# Fitting a minibinder to a thiolation domain

How can a small protein cover exposed hydrophobic side chains while also accommodating the hydroxyl, backbone and charged groups beside them? That is the problem posed by this mostly helical site on an amino acid thiolation domain containing protein from Actinomycetes.

Target sequence: MPEEGHHATDAGGSGAADRTAADRTAAEQVIGQIWEELLAIDPPERDSRFFAVGGDSITCVRFVALACRRGVRITLRDVLVDDRLHAIAERAGHTADLP

Starting binder, 81 residues: SPEPIMEELKEIIKNPPKTKEEMEEKLKKVNVKFAFYIPEEHRKAGTTDFDRPASEEEREAIEEFKRLMREAKKKLRKFDQ

Predicted structure:
């Protein structure tokens, strides 16, 4: 049943948007937590770059594996394209679902 | 084999690019290439593969790569001077 006048939900009558800013924010939080754990750093900012905040090849492999275990599907190529936290999170949202 | 990756990194150190941005991009690419070298079982998503011990060959390559990367980062820091 569609709600009154505002169809902000994904299911507002059957044809909502596929993704939201909330989905990207959730992925950013997971990625940030992993970077804190792997790199022993304070919480990263949205535009922090993995290799600039202490990431390396080994922690990159671990980052990808941990993210996938926590439901955020990313690949080494996603990190290669743009290693900023928010950019990786946006890419992960695009690879994790059915079209 | 990690040898082509090590040679690429050595060349970056010997002939660093002229801008910090270019240097950062080259080092990112080399780091990701080396990540692809790390055995498949350490790369698999949704597993505990990263807990497996590195092979002797992997440990040796990782140690050399880290040494070269430290040298490269010294060059990178010179852009800030």
């Amino acid at each position: 049943m569609p709600e009154e006048g505002h169809h902000a939900t994904d299911a507002g009558g059957s044809g909502a948007a596929d993704r939201t800013a909330a989905d990207r924010t959730a992925a950013e939080q997971v990625i940030g937590q992993i970077w804190e754990e792997l790199l022993a750093i304070d919480p990263p900012e949205r535009d922090s770059r993995f290799f600039a905040v202490g990431g390396d090849s080994i922690t990159c492999v671990r980052f990808v594996a941990l993210a996938c275990r926590r439901g955020v599907r990313i690949t080494l190529r996603d990190v290669l394209v743009d290693d900023r936290l928010h950019a990786i999170a946006e890419r992960a949202g695009h690879t994790a679902d059915l079209p | 084999s990690p040898e082509p990756i090590m040679e690429e990194l050595k060349e970056i150190i010997k002939n660093p690019p002229k801008t910090k941005e270019e240097m950062e991009e080259k080092l990112k690419k080399v780091n990701v290439k080396f990540a692809f070298y790390i055995p498949e079982e350490h790369r698999k998503a949704g597993t505990t593969d990263f807990d497996r011990p590195a092979s002797e060959e992997e440990r040796e390559a990782i140690e050399e790569f880290k040494r070269l990367m430290r040298e490269a980062k010294k060059k990178l820091r010179k852009f800030d001077q």

All structures and binding outcomes here are computed predictions, not measurements. Each variant is made from the incumbent, the best design so far, and compared with it. Residues belong to the binder unless identified as the target's.

## 1. Lys28 to Glu, Lys66 to Glu

Problem: What happens when charges in helices 2 and 3 are reversed?

Solution: The variant scores far below the starting design. Lys28, in helix 2, lies against target Phe51, Leu80 and Asp83 and hydrogen-bonds to that leucine's backbone, while Lys66 has no steady contact. The variant cannot be placed reliably, perhaps because glutamate cannot donate this bond and repels the aspartate.

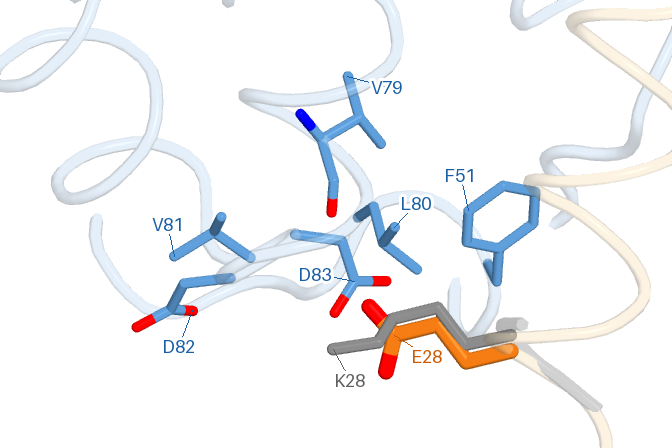
Lys28 to Glu, overlaid on the earlier pose near target Phe51, Leu80 and Asp83, with the old side chain gray, the new orange and target residues blue. Only one of the repeated predictions is pictured each time, with dashes for its possible hydrogen bonds; some don't hold up in repeat predictions, and the text doesn't count them.

## 2. Lys28 to Ile, Ile62 to Leu

Problem: How do branched hydrocarbons fare at these positions?

Solution: The pair is predicted to weaken binding greatly. No dependable pose emerges. Isoleucine lacks the hydrogen-bonding amine of Lys28, a plausible cause, though reshaping Ile62 could also disturb its contact from helix 3 to target Ile58.

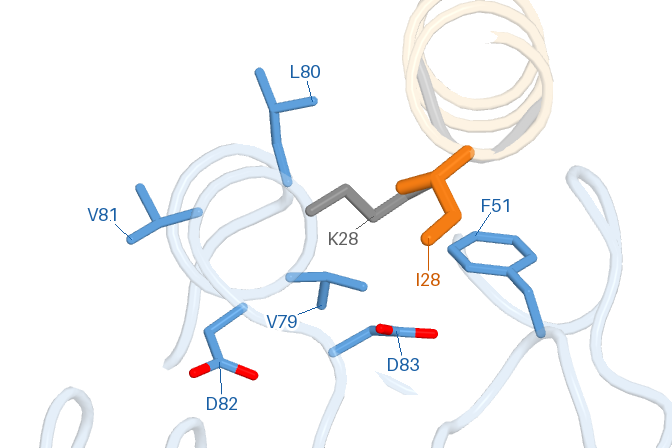
Lys28 to Ile, overlaid on the earlier pose beside target Phe51, Leu80 and Asp83.

## 3. Met6 to Phe, Lys29 to Val

Problem: What comes of a ring in helix 1 and a shorter, uncharged residue in helix 2?

Solution: This variant scores above the starting design and becomes the incumbent. Position 6 has no steady target contact before or after. Val29 meets target Leu80 as lysine did, and may suit that nonpolar neighbor better, although neither mutation is tested alone. The gain comes despite Ala45 losing contact with target Cys68.

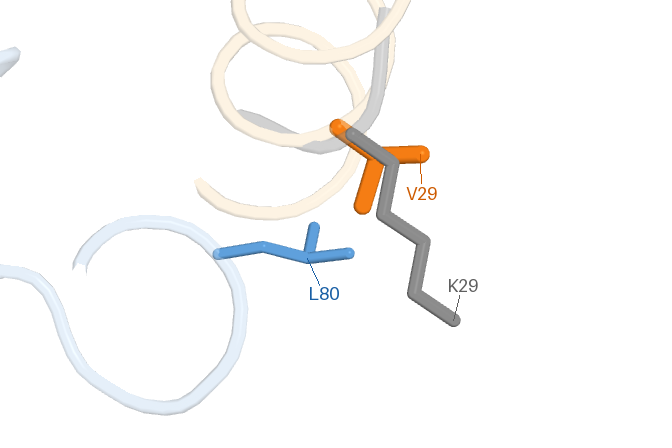
Lys29 to Val beside target Leu80.

## 4. Phe34 to Asn, Asp49 to Tyr

Problem: What if helix 2 gives up a ring and a loop acquires one?

Solution: The combination is predicted to be very harmful. Phe34 rests on target Ser57 in the incumbent, whereas Asp49 makes no consistent contact. The variant's placement is uncertain, but asparagine may be too small and polar to replace the ring.

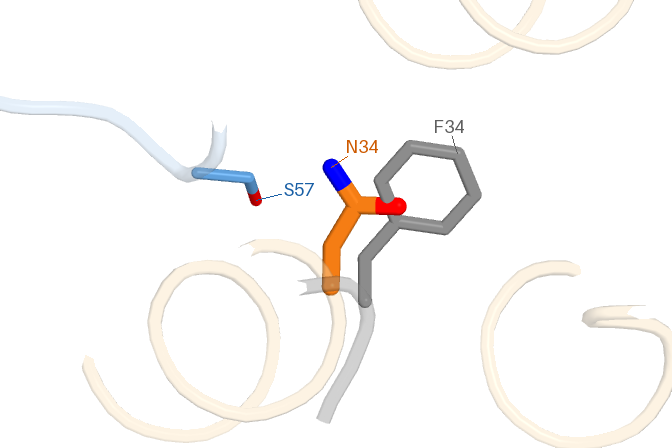
Phe34 to Asn, superimposed on the earlier pose at target Ser57.

## 5. Phe34 to Arg

Problem: How does a long, positive side chain compare with phenylalanine?

Solution: Arginine scores far below the incumbent. No convincing complex remains, and this single mutation shows that position 34 matters. Although target Ser57 is polar, the surface there seems to prefer a flat, nonpolar cover.

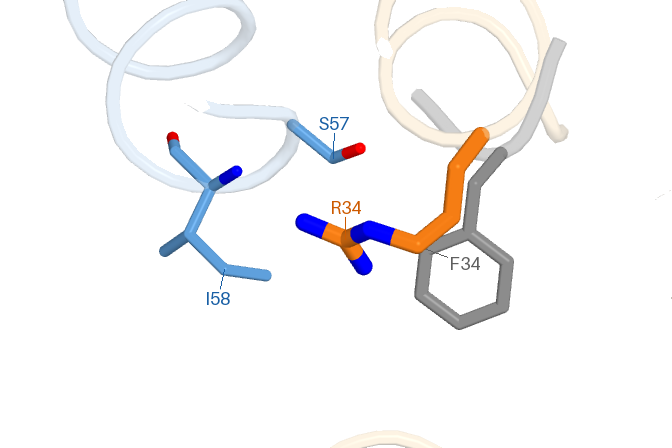
Phe34 to Arg, overlaid on the earlier pose near target Ser57 and Ile58.

## 6. Ala35 to Glu, Lys66 to Met

Problem: What follows from adding a charge to helix 2 and removing one from helix 3?

Solution: Predicted binding weakens sharply. Ala35 nestles against target Ser57 and Leu76, while Lys66 only grazes target Ile58. The new contacts are unresolved, but glutamate probably brings too much bulk and charge to a space occupied by a methyl group.

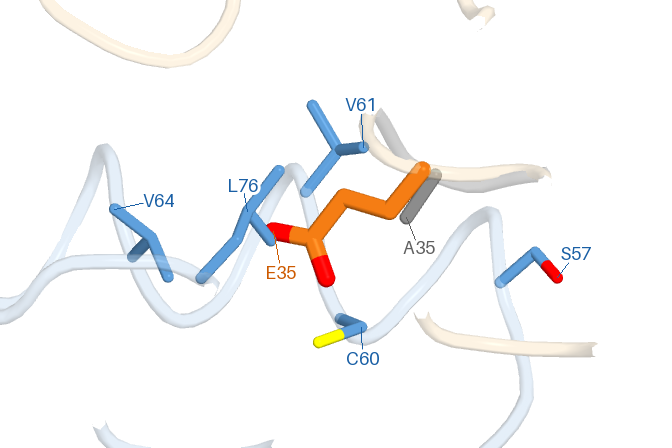
Ala35 to Glu, superimposed on the earlier pose among target Ser57, Val61 and Leu76.

## 7. Phe50 to Tyr, Lys73 to Met

Problem: What do an added loop hydroxyl and a neutral residue in helix 3 contribute?

Solution: Together they score below the incumbent. Either ring at position 50 contacts target Val61 and Arg62, and Met73 loses the lysine's faint touch on target Gly55. These small differences do not clearly explain the decline.

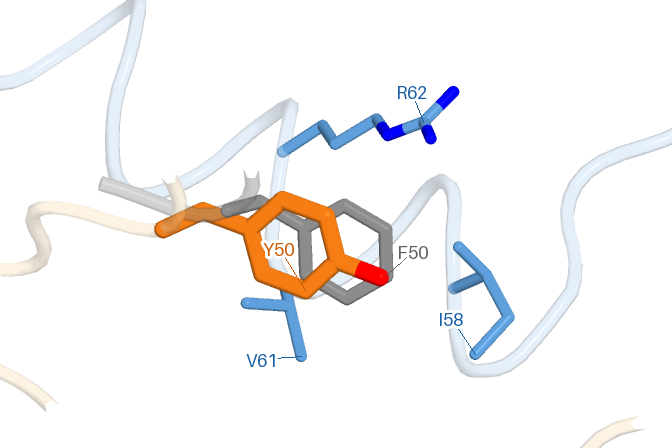
Phe50 to Tyr with target Ile58, Val61 and Arg62.

## 8. Phe50 to Ala, Phe65 to Arg

Problem: How does the binder respond when two phenylalanines are replaced?

Solution: The mutations are predicted to be severely harmful. The variant has no trustworthy pose. Alanine would leave much of the loop's contact with target Val61 and Arg62 unfilled. Phe65, in helix 3, only brushes target Ser57, but a charge there might upset the binder's own packing.

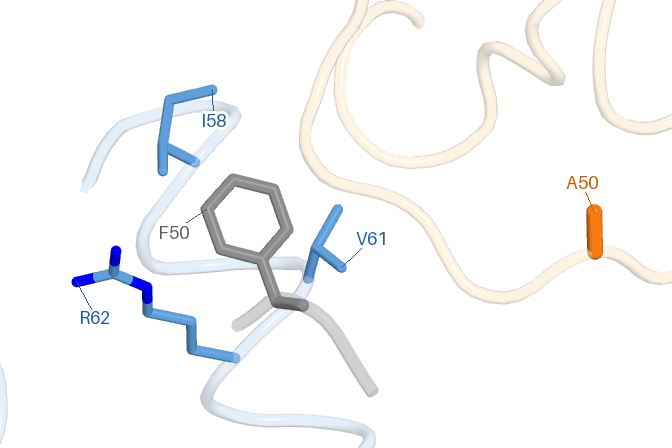
Phe50 to Ala, overlaid on the earlier pose by target Val61 and Arg62.

## 9. Lys28 to Ala, Phe36 to Met

Problem: What is the effect of two smaller side chains in helix 2?

Solution: The variant falls far below the incumbent in score. It also binds in a different modelled pose. Position 28 leaves target Phe51, Asp83 and the Leu80 backbone for target Val61, while position 36 moves from target Leu76 to target Phe51. Losing the lysine may remove an anchor that sets the orientation.

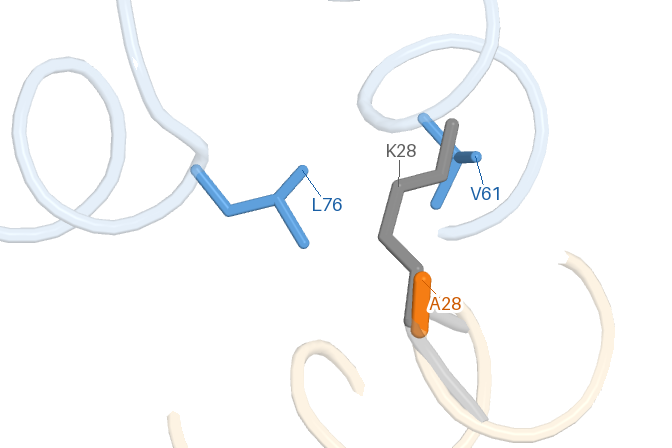
Lys28 to Ala near target Val61 and Leu76, with the old binder overlaid on the new pose.

## 10. Lys28 to Phe, Lys73 to Ser

Problem: How do a ring and a small alcohol compare with two lysines?

Solution: They are predicted to weaken binding greatly. The new interface cannot be assigned with confidence. Lys73 hardly reaches target Gly55, so suspicion falls on position 28, where a ring offers bulk but cannot donate a hydrogen bond to target Leu80.

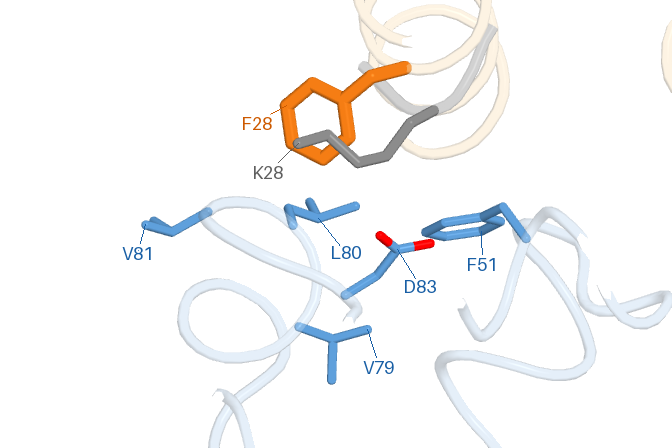
Lys28 to Phe with target Phe51, Leu80 and Asp83.

## 11. Val32 to Ile

Problem: What difference does one extra carbon make in helix 2?

Solution: It is predicted to be harmless but brings no clear gain, so Val32 stays. Both residues contact target Phe51 and Leu80, and isoleucine trades target Leu76 for target Val79. One hydrophobic contact apparently offsets the other.

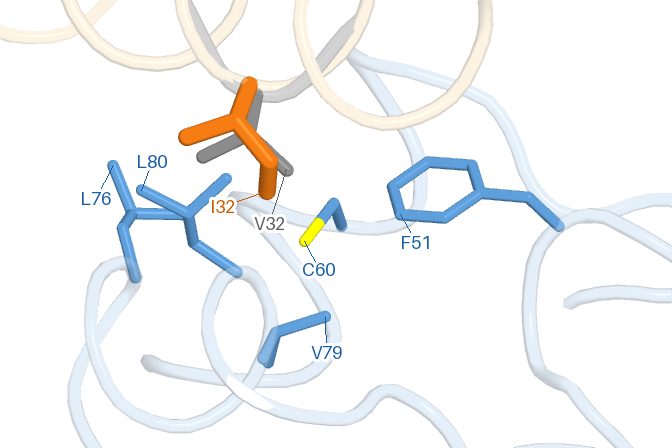
Val32 to Ile among target Phe51, Leu76, Val79 and Leu80.

## 12. Phe36 to Trp, Phe50 to Tyr

Problem: What happens when two aromatic side chains grow?

Solution: The variant scores about level with the incumbent, which is retained. Trp36 keeps the contact with target Leu76 and adds target Leu80, while Tyr50 keeps target Arg62 but loses target Val61. The effects may cancel, or both may be small.

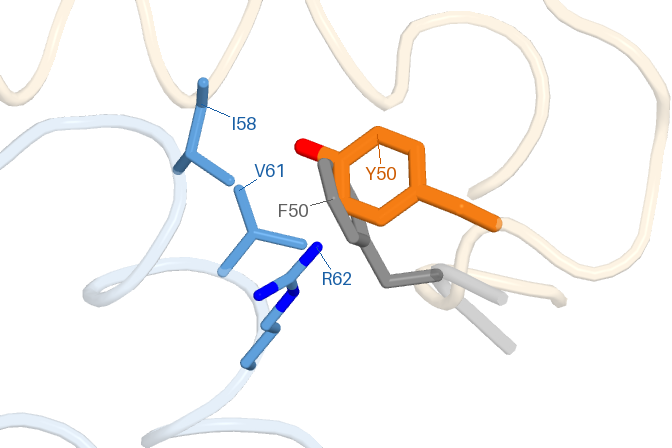
Phe50 to Tyr beside target Ile58, Val61 and Arg62.

## 13. Asn31 to Gln, Phe65 to Met

Problem: How do a longer amide in helix 2 and a flexible thioether in helix 3 fare?

Solution: The pair is predicted to strengthen binding, and both mutations are carried forward. Gln31 retains the contact with target Phe51 and the hydrogen bond from its own backbone to target Ser57. It gives up asparagine's other hydrogen bonds to that serine and its contact with target Asp56. Position 65 still only skims target Ser57. The contacts do not explain the gain, and neither mutation can take sole credit.

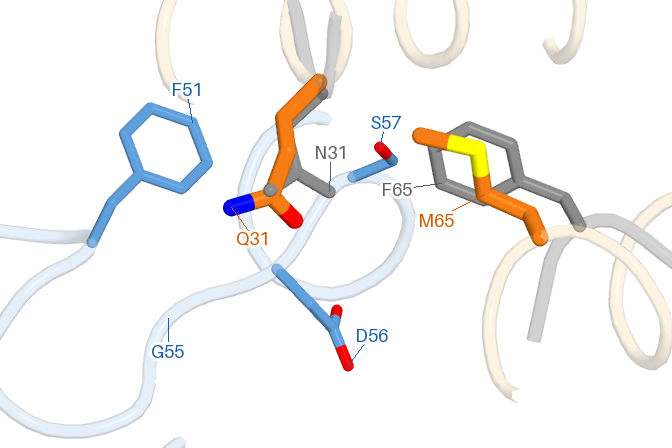
Asn31 to Gln and Phe65 to Met with target Phe51, Asp56 and Ser57.

## 14. Phe34 to His, Phe36 to Ile

Problem: What results from a polar ring and a branched hydrocarbon in helix 2?

Solution: This combination scores below the incumbent. His34 stays against target Ser57 and hydrogen-bonds to it, but the Gln31 backbone loses its bond to the same serine. Ile36 still meets target Leu76. The new bond may merely displace the old one, while the smaller side chains cover less surface.

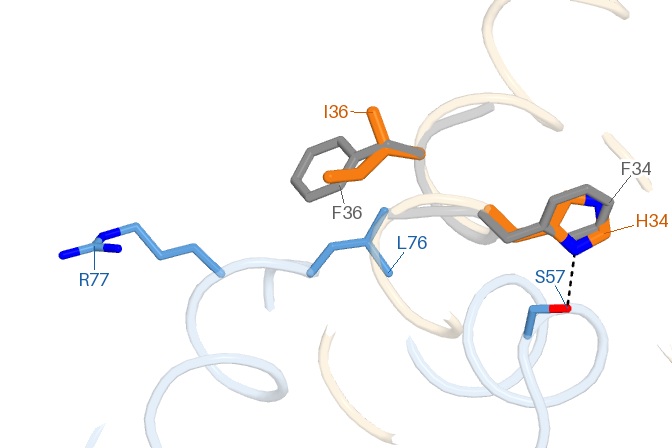
Phe34 to His and Phe36 to Ile near target Ser57, Leu76 and Arg77.

## 15. Ala35 to Leu, Ile38 to Asn

Problem: What if one residue grows while another, a helical turn away, becomes polar?

Solution: The predicted harm is large. The binder finds no reliable placement. Leucine may crowd target Ser57 and Leu76, and asparagine is probably a poor substitute where Ile38 lies across target Ser57, Ile58 and Val61. Either could be responsible.

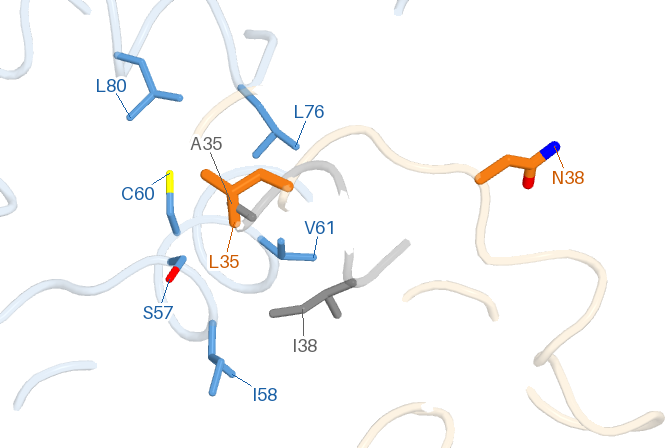
Ala35 to Leu and Ile38 to Asn among target Ser57, Ile58, Val61 and Leu76.

## 16. Pro39 to Leu

Problem: What does exchanging a proline within helix 2 do?

Solution: Leucine is predicted to be helpful and joins the incumbent. Pro39 touches target Val61, whereas Leu39 reaches target Leu76, and Phe50 gains a contact with target Ala65. Fuller hydrophobic packing is a likely reason, and lifting proline's backbone constraint may contribute.

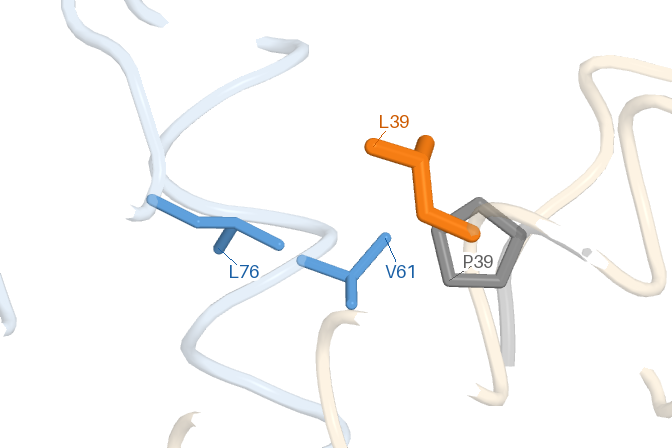
Pro39 to Leu with target Val61 and Leu76.

## What this target wants from a binder

Variant 16 is the best overall and scores far above the start. It carries Met6 to Phe, Lys29 to Val, Asn31 to Gln, Pro39 to Leu and Phe65 to Met.

Final sequence: SPEPIFEELKEIIKNPPKTKEEMEEKLKVVQVKFAFYILEEHRKAGTTDFDRPASEEEREAIEEMKRLMREAKKKLRKFDQ

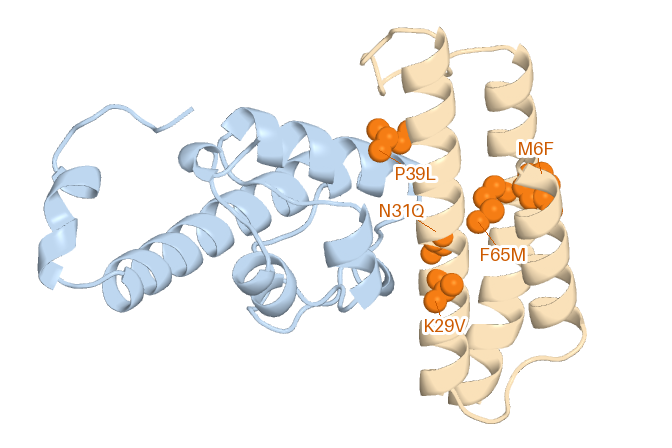
The final complex, with the target pale blue, the binder pale orange and side chains that differ from the start as orange spheres.

The predictions favor a largely hydrophobic face on helix 2. Val29, Val32, Phe36 and Leu39 together cover target Phe51, Leu76 and Leu80, while Ile38 covers target Ile58 and Val61. Position 32 accepts valine or isoleucine. Against target Ser57, the preferred residues are phenylalanine at 34 and a small alanine at 35.

Polar contacts appear to position this face. Lys28 donates a hydrogen bond to the target's Leu80 backbone near target Asp83, and the Gln31 backbone bonds to target Ser57. In the loop, the models favor an aromatic residue at 50: Phe50 rests on target Val61 and Ala65, and its backbone hydrogen-bonds to target Arg62. Asp51, never varied, forms a salt bridge with that arginine.

The predictions argue against replacing Lys28, putting polar or charged residues at 34, enlarging Ala35, making 38 polar or removing the ring at 50. Among these, only Phe34 to Arg is tested alone, so the other cautions are inferences from paired mutations.